Substitutions in a minibinder against a Rhodanobacteraceae DUF1566 protein

The target is a DUF1566 domain-containing protein from Rhodanobacteraceae.

Target sequence: MSLLQNLTFIKIGATGEALPIEATEWDAVHVPELGLMYSADNVGGKRLDEEDADAACSALTLGGFTDWAQPSHRFELEAILDLSKYGPAIDERFFRNVKNDWYRTKHAITGSSGYVWFVRFSDGSVNGNYRNGRCWCRAVRSVSPSGQ

Starting minibinder: MITADEAFVILLKAVTEHAKKHGTKVELSLTITPRGEATHRIEFEDGRVLELRFPDSEAIPEESVRAAAEFIRELQ

In silico complex, binder last:
Amino acid sequence: MSLLQNLTFIKIGATGEALPIEATEWDAVHVPELGLMYSADNVGGKRLDEEDADAACSALTLGGFTDWAQPSHRFELEAILDLSKYGPAIDERFFRNVKNDWYRTKHAITGSSGYVWFVRFSDGSVNGNYRNGRCWCRAVRSVSPSGQ
Amino acid sequence: MITADEAFVILLKAVTEHAKKHGTKVELSLTITPRGEATHRIEFEDGRVLELRFPDSEAIPEESVRAAAEFIRELQ
Repeated sequence: MSLLQNLTFIKIGATGEALPIEATEWDAVHVPELGLMYSADNVGGKRLDEEDADAACSALTLGGFTDWAQPSHRFELEAILDLSKYGPAIDERFFRNVKNDWYRTKHAITGSSGYVWFVRFSDGSVNGNYRNGRCWCRAVRSVSPSGQ
Repeated sequence: MITADEAFVILLKAVTEHAKKHGTKVELSLTITPRGEATHRIEFEDGRVLELRFPDSEAIPEESVRAAAEFIRELQ
């Protein structure tokens, strides 16, 4: 069972167009209920520290968009988990190459700016650890009310 | 009762004091499971580990955390 039920996942093509569920190539996943779009794959192809993850997200063009960033809040990753699944706890029809490992966010632990939250996609646990630890990254962007 | 985040701050202060006093590296992390169980883990440079496990990340006994912090500050 996912943390949020009834989420809609829409595959997004290279020009920002909505694709059918059977599409075999897509850049991103739009989740209208959250007002967020996620990179379909990991950023940079390896574990990244915070600075490298920021640079890699800033350099992305996915779906024709260039405003990609690290998740600003751990909820942005927690929200797309499906806890009815394990290893990874996410719908792999939409999210490719998900690692059973920690994914970084920029969400600081309250009162401890040197430490941020990471989300483990194998089971949905969260971990507060040093912000420059190297971890996997998924990029996110906000989708405007007009769909852009 | 305090949250796991508040407990983390108390422990971090103690860990930082210990590390500075002894000139050593001490690592602190916090894990919260989907069921809300919290584990604070402290690993000292010499390999000693202290783990504080709590069943509810939103209701941690503050006195237990402060006792652990004092132990960390006094540990050789």

All structures and binding outcomes here are computational predictions, and none has been measured.

1. F8V with I32P is predicted to bind worse than the starting design. Binder Phe8, on the first helix, lies against target Ile109, Ser112 and Tyr115. Binder Ile32, on the first strand, touches target Trp117 and Val126 and pairs with the Val126 backbone. The mutant has no reliable bound model. Valine offers less surface than phenylalanine, and proline lacks the backbone NH used in strand pairing, so either could be responsible.

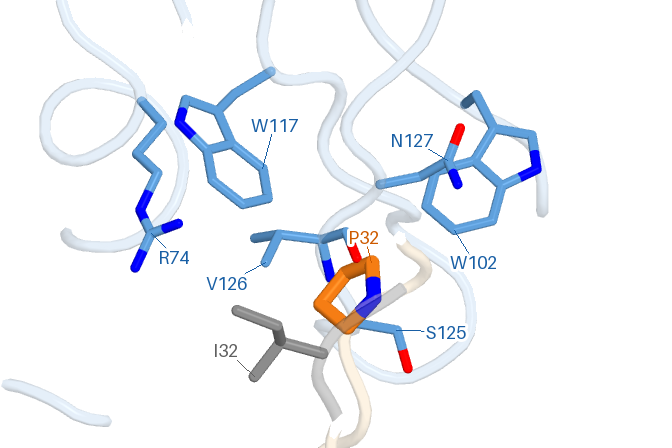
I32P laid onto the earlier design's pose near target Trp117, Val126 and Asn127, with the old side chain gray, the new one orange and target residues blue. In every panel, a dashed line is a polar contact in that particular model; the text counts only contacts that most of the models share.

2. D5Q with T33N ranks worse. Binder Asp5 rests against target Ile109 from the helix, while Thr33, on the strand, only grazes target Ser125. The pair removes a negative charge and a β-branched residue of the kind that favors strands. The mutant cannot be placed on the target with confidence, and the two effects cannot be separated.

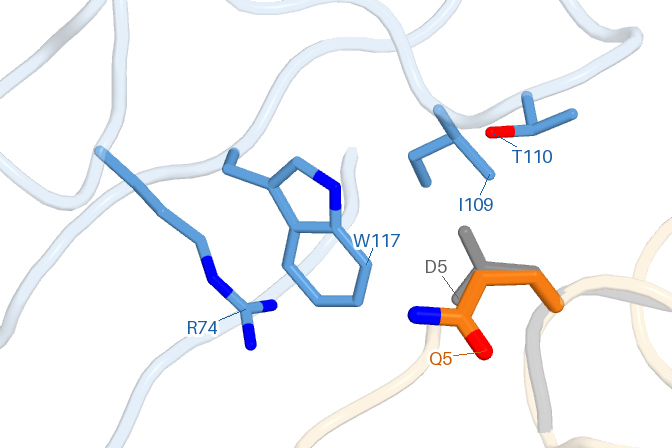
D5Q superimposed on the earlier pose, beside target Ile109, Thr110 and Trp117.

3. F8V alone is a predicted loss. This separates it from the proline in mutant 1 and shows that it is enough to leave the binding mode uncertain. The Phe8 ring spans target Ile109, Ser112 and Tyr115, and valine, although also hydrophobic, is probably too short to cover that patch.

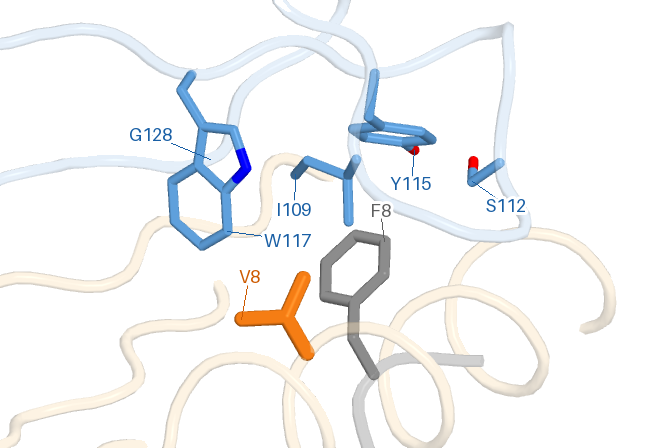
F8V with target Ile109, Ser112 and Tyr115.

4. T33D is predicted to be damaging. Binder Thr33 has only a marginal contact with target Ser125, yet no convincing complex emerges with aspartate, so the contacts explain little. Aspartate and the asparagine of mutant 2 are both poorer strand formers than threonine, which might matter right beside the backbone pairing at Ile32.

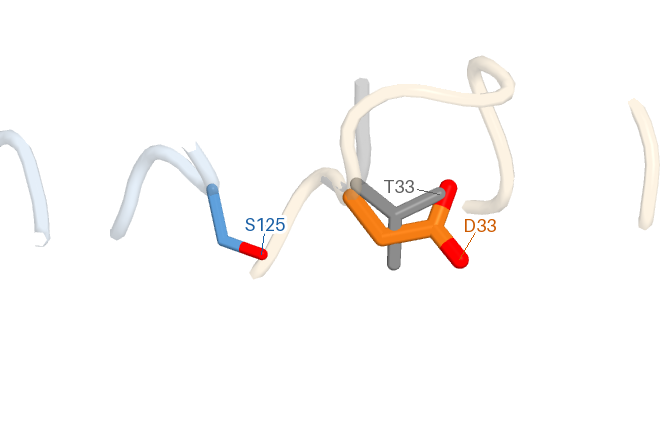
T33D next to target Ser125, overlaid on the earlier pose.

5. F8N with I32N ranks below the working design, which is still the starting sequence. Both substitutions put a small polar amide where a hydrophobic side chain meets the target, at Ile109 and Tyr115 for position 8 and at Trp117 and Val126 for position 32. The mutant's placement is unresolved. Losing nonpolar cover is a plausible cause, though neither site can be singled out.

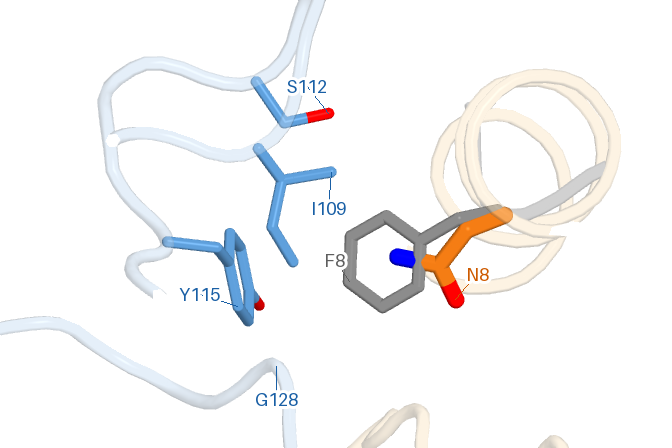
F8N set onto the earlier pose, near target Ile109, Ser112 and Tyr115.

6. S29Q with I32M is predicted to bind worse. Binder Ser29 sits on the strand, just brushing target Asn127, Gly128 and Asn129, and glutamine adds length there. Methionine keeps position 32 hydrophobic but trades a compact, branched shape for a flexible chain. That may fit Trp117 and Val126 less well, but with two changes and no trustworthy complex, it remains a guess.

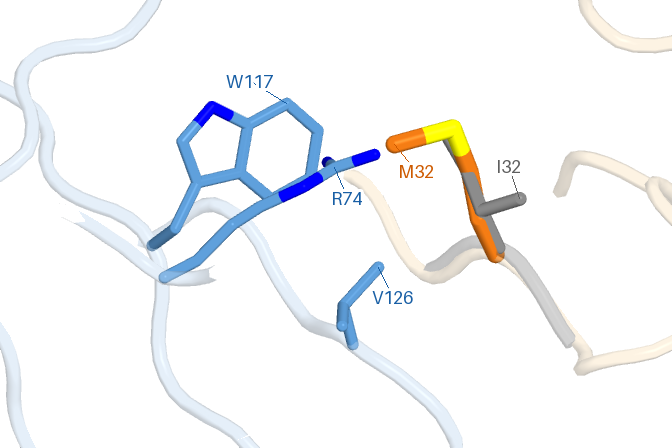
I32M shown in the earlier pose with target Arg74, Trp117 and Val126.

7. I32W is a predicted loss. Tryptophan supplies far more surface than the isoleucine lying against target Trp117 and Val126, yet the mutant finds no well-defined position on the target. The ring may be too bulky for a site where the two backbones hydrogen-bond. Along with the proline, asparagine and methionine mutants, this suggests that position 32 prefers a compact, β-branched hydrophobe.

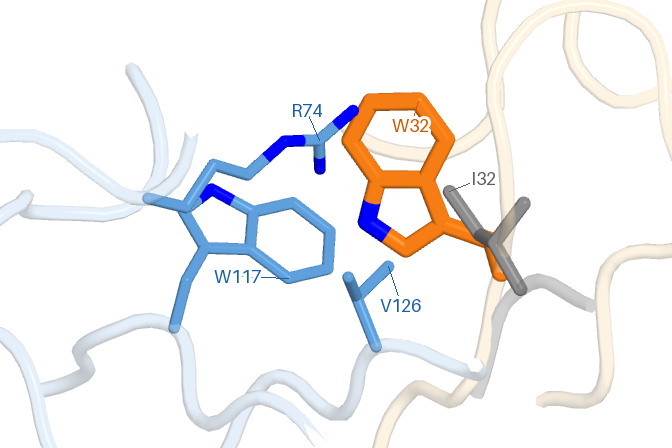
I32W overlaid on the earlier pose, near target Arg74, Trp117 and Val126.

8. L30G ranks worse. Binder Leu30 has two roles on the strand: its side chain touches target Trp117, and its backbone hydrogen-bonds to target Asn127 and to the Gly128 backbone. Glycine gives no dependable bound model. It removes the side chain and loosens the main chain, so both roles could suffer.

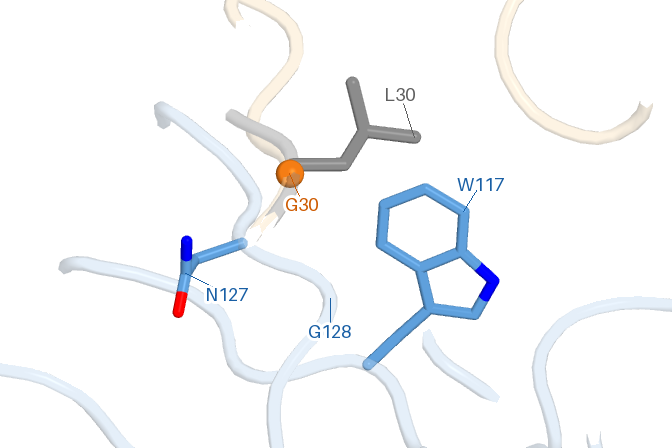
L30G placed on the earlier pose, with target Trp117, Asn127 and Gly128.

9. L30Q is predicted to be damaging. Glutamine is close to leucine in size and could in principle make the same backbone hydrogen bonds, but the docking is again uncertain. The likely inference is that target Trp117 needs a nonpolar partner here, and filling the space with a polar side chain is not enough.

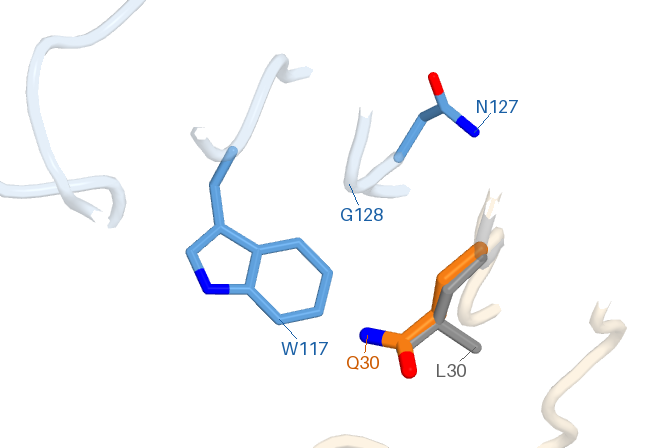
L30Q beside target Trp117, Asn127 and Gly128, superimposed on the earlier pose.

10. S29Y is predicted to bind worse. Binder Ser29 only skims target Asn127, Gly128 and Asn129, so there is little direct contact to lose, but the tyrosine mutant has no credible docked structure. The contacts do not account for this. A large ring might crowd the neighboring strand pairing.

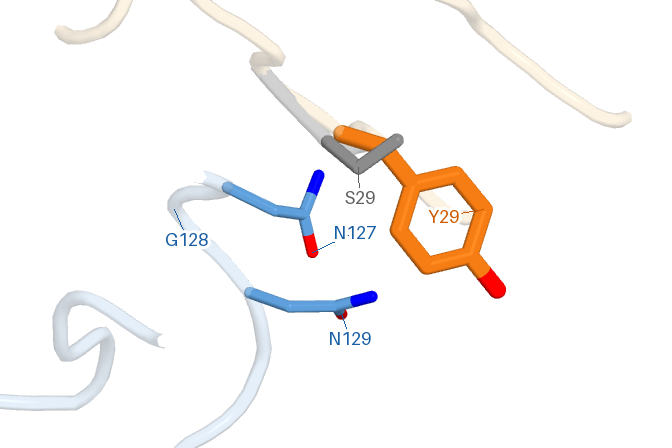
S29Y in the earlier pose, alongside target Asn127, Gly128 and Asn129.

11. L30Y with P34Q is a predicted loss. Tyrosine brings a bulky ring with a polar tip to the site facing target Trp117. Binder Pro34, in the loop after the strand, rests on target Gly124 and Ser125, and glutamine gives up its rigidity. The complex is not modelled reliably, and either crowding or a looser loop could be the reason.

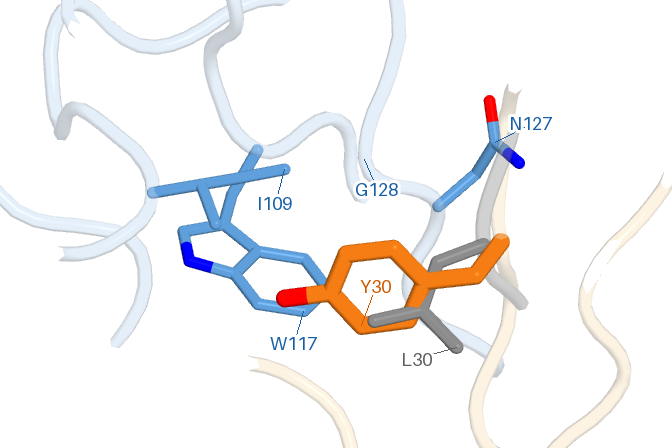
L30Y laid onto the earlier pose, with target Ile109, Trp117, Asn127 and Gly128.

12. T31S ranks worse. Binder Thr31, in the middle of the strand, hydrogen-bonds to target Asn127. Serine keeps a hydroxyl and lacks only a methyl group, yet the binding mode becomes doubtful. Threonine's branch may help to aim the hydroxyl and keep the strand extended.

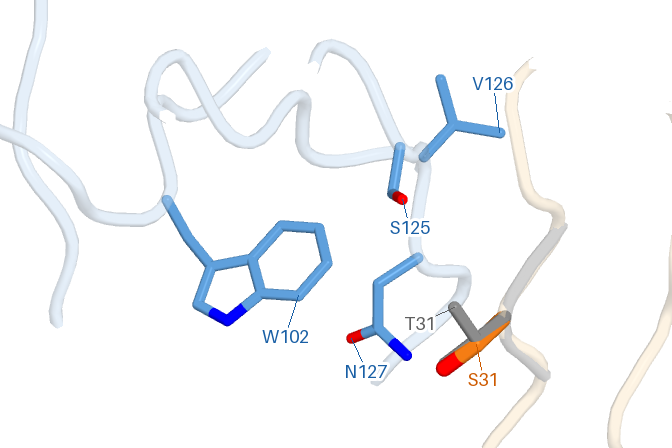
T31S superimposed on the earlier pose, near target Trp102, Ser125, Val126 and Asn127.

13. L12N is predicted to bind far better. Binder Leu12, on the helix, simply lies against target Tyr115, whereas asparagine keeps that contact and adds a hydrogen bond to it. Tyrosine has a polar hydroxyl as well as a ring, and a short amide appears to suit that mixed character better than a plain hydrophobe does. This mutant becomes the working design.

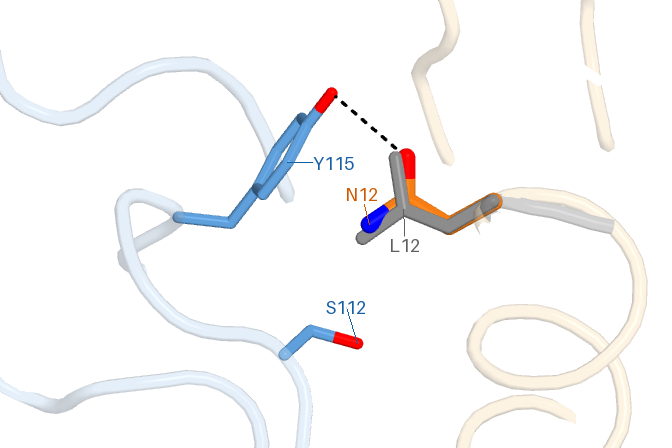
L12N with target Ser112 and Tyr115.

14. L30F with P34I ranks far worse than the working design. Phenylalanine enlarges the side chain facing target Trp117, and isoleucine replaces the proline over target Gly124 and Ser125. Both are nonpolar, yet no secure placement is found, which points to shape or rigidity. As in mutant 11, an aromatic at position 30 comes with the loss of Pro34, so neither can be blamed alone.

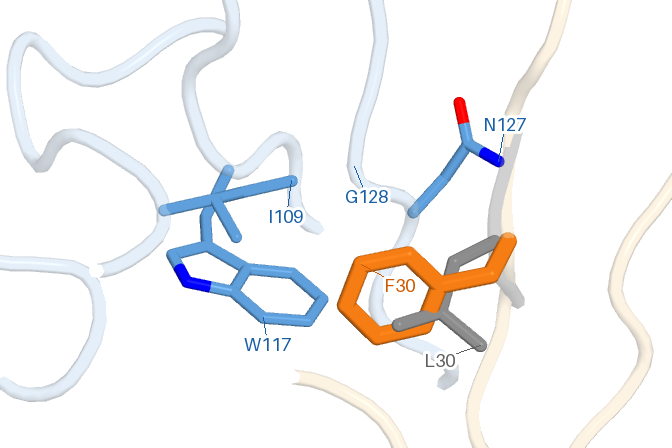
L30F set onto the earlier pose, beside target Ile109, Trp117, Asn127 and Gly128.

15. L30I is a predicted gain. Binder Ile30 keeps leucine's contact with target Trp117 and its backbone hydrogen bonds to Asn127 and Gly128, and now also lies against Gly128. Over on the helix, binder Asp5 picks up a hydrogen bond to the backbone of target Thr110. Unlike the other replacements tried here, isoleucine preserves both size and nonpolar character, and its β-branch probably suits the strand. It joins Asn12 in the working design.

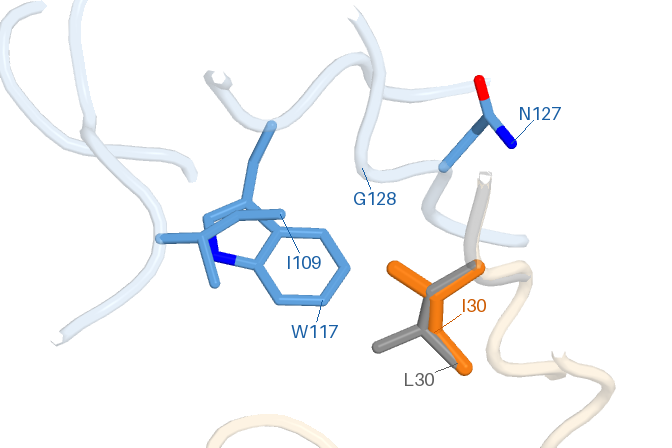
L30I with target Ile109, Trp117, Asn127 and Gly128.

16. D5E with L28N is predicted to be advantageous. Binder Glu5 retains aspartate's contact with target Ile109 and the hydrogen bond to the Thr110 backbone, while its packing shifts from Thr110 to Trp117. On the strand, Asn28 stays as peripheral as Leu28, grazing target Tyr115 and Asn129 and now Gly128 too. The extra reach of glutamate, with the charge preserved, is a plausible explanation, but neither substitution is tested alone. Both are carried forward.

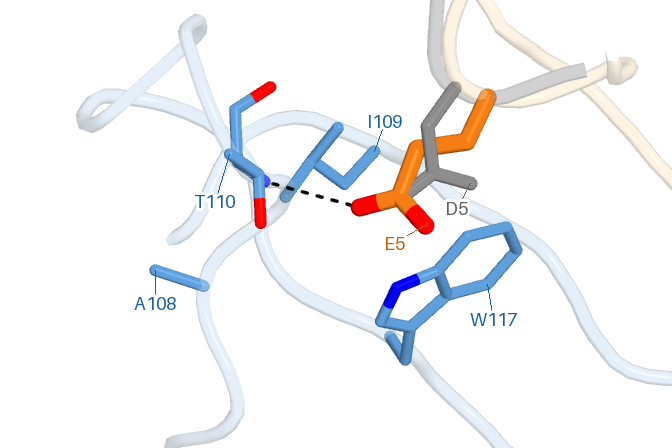
D5E with target Ala108, Ile109, Thr110 and Trp117.

17. T31Q is predicted to bind worse. Binder Gln31 reaches target Trp102 and Ser125 but loses threonine's hydrogen bond to Asn127, and the new contacts apparently do not make up for it. Since serine also ranks worse here, the position seems to want the hydroxyl and the β-branch together. The working design keeps Thr31.

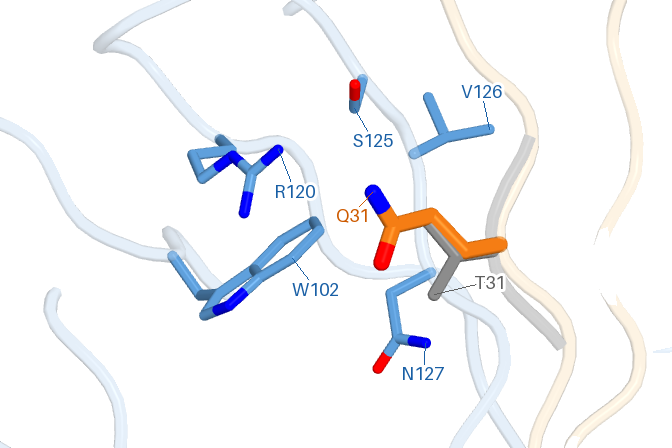
T31Q with target Trp102, Ser125, Val126 and Asn127.

18. S29A with P34W is a large predicted loss. Alanine removes a hydroxyl that lies only loosely against target Asn127 to Asn129, while tryptophan puts a very large side chain where proline meets target Gly124 and Ser125. The mutant has no reliable bound structure. Tryptophan is the more drastic change and the likelier suspect, but Pro34 is never replaced on its own.

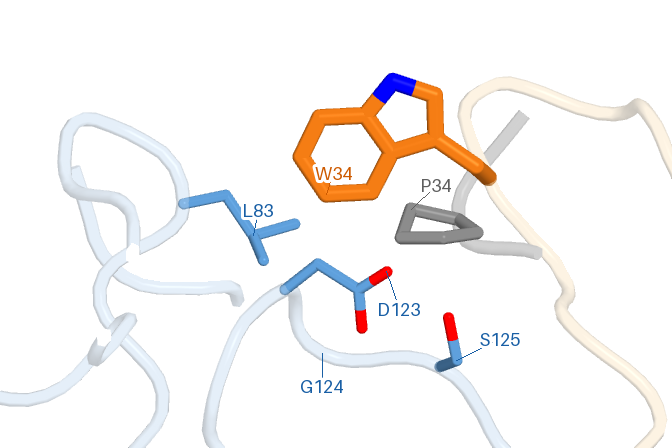
P34W with target Leu83, Asp123, Gly124 and Ser125.

The best design overall is mutant 16, which carries D5E, L12N, L28N and L30I. It is predicted to bind far better than the starting design, and its interface is modelled with confidence.

Final sequence: MITAEEAFVILNKAVTEHAKKHGTKVENSITITPRGEATHRIEFEDGRVLELRFPDSEAIPEESVRAAAEFIRELQ

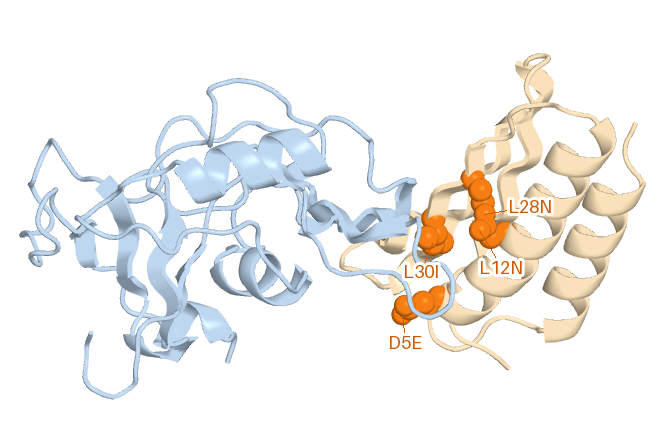
The whole final complex, with the target pale blue, the binder pale orange and the side chains that differ from the start as orange spheres.

The predictions favor a binder strand that pairs with the target backbone at Val126 and Gly128. Along that strand, they favor isoleucine at binder positions 30 and 32, both against target Trp117, with threonine between them hydrogen-bonding to Asn127. Ser29, Thr33 and Pro34 look best left alone, although the evidence for proline comes only from double mutants.

On the binder helix, they favor a large ring at position 8 over target Ile109, Ser112 and Tyr115, and a short amide at position 12 that hydrogen-bonds to Tyr115, the change behind the clearest predicted gain. An acidic residue at position 5 suits the Thr110 backbone, though the case for glutamate is shared with L28N. Val9 touches target Gly111 and is untested.

The predictions argue against shrinking Phe8, putting glycine or a polar side chain at position 30, replacing Thr31 with serine or glutamine, and adding bulky aromatics along the strand.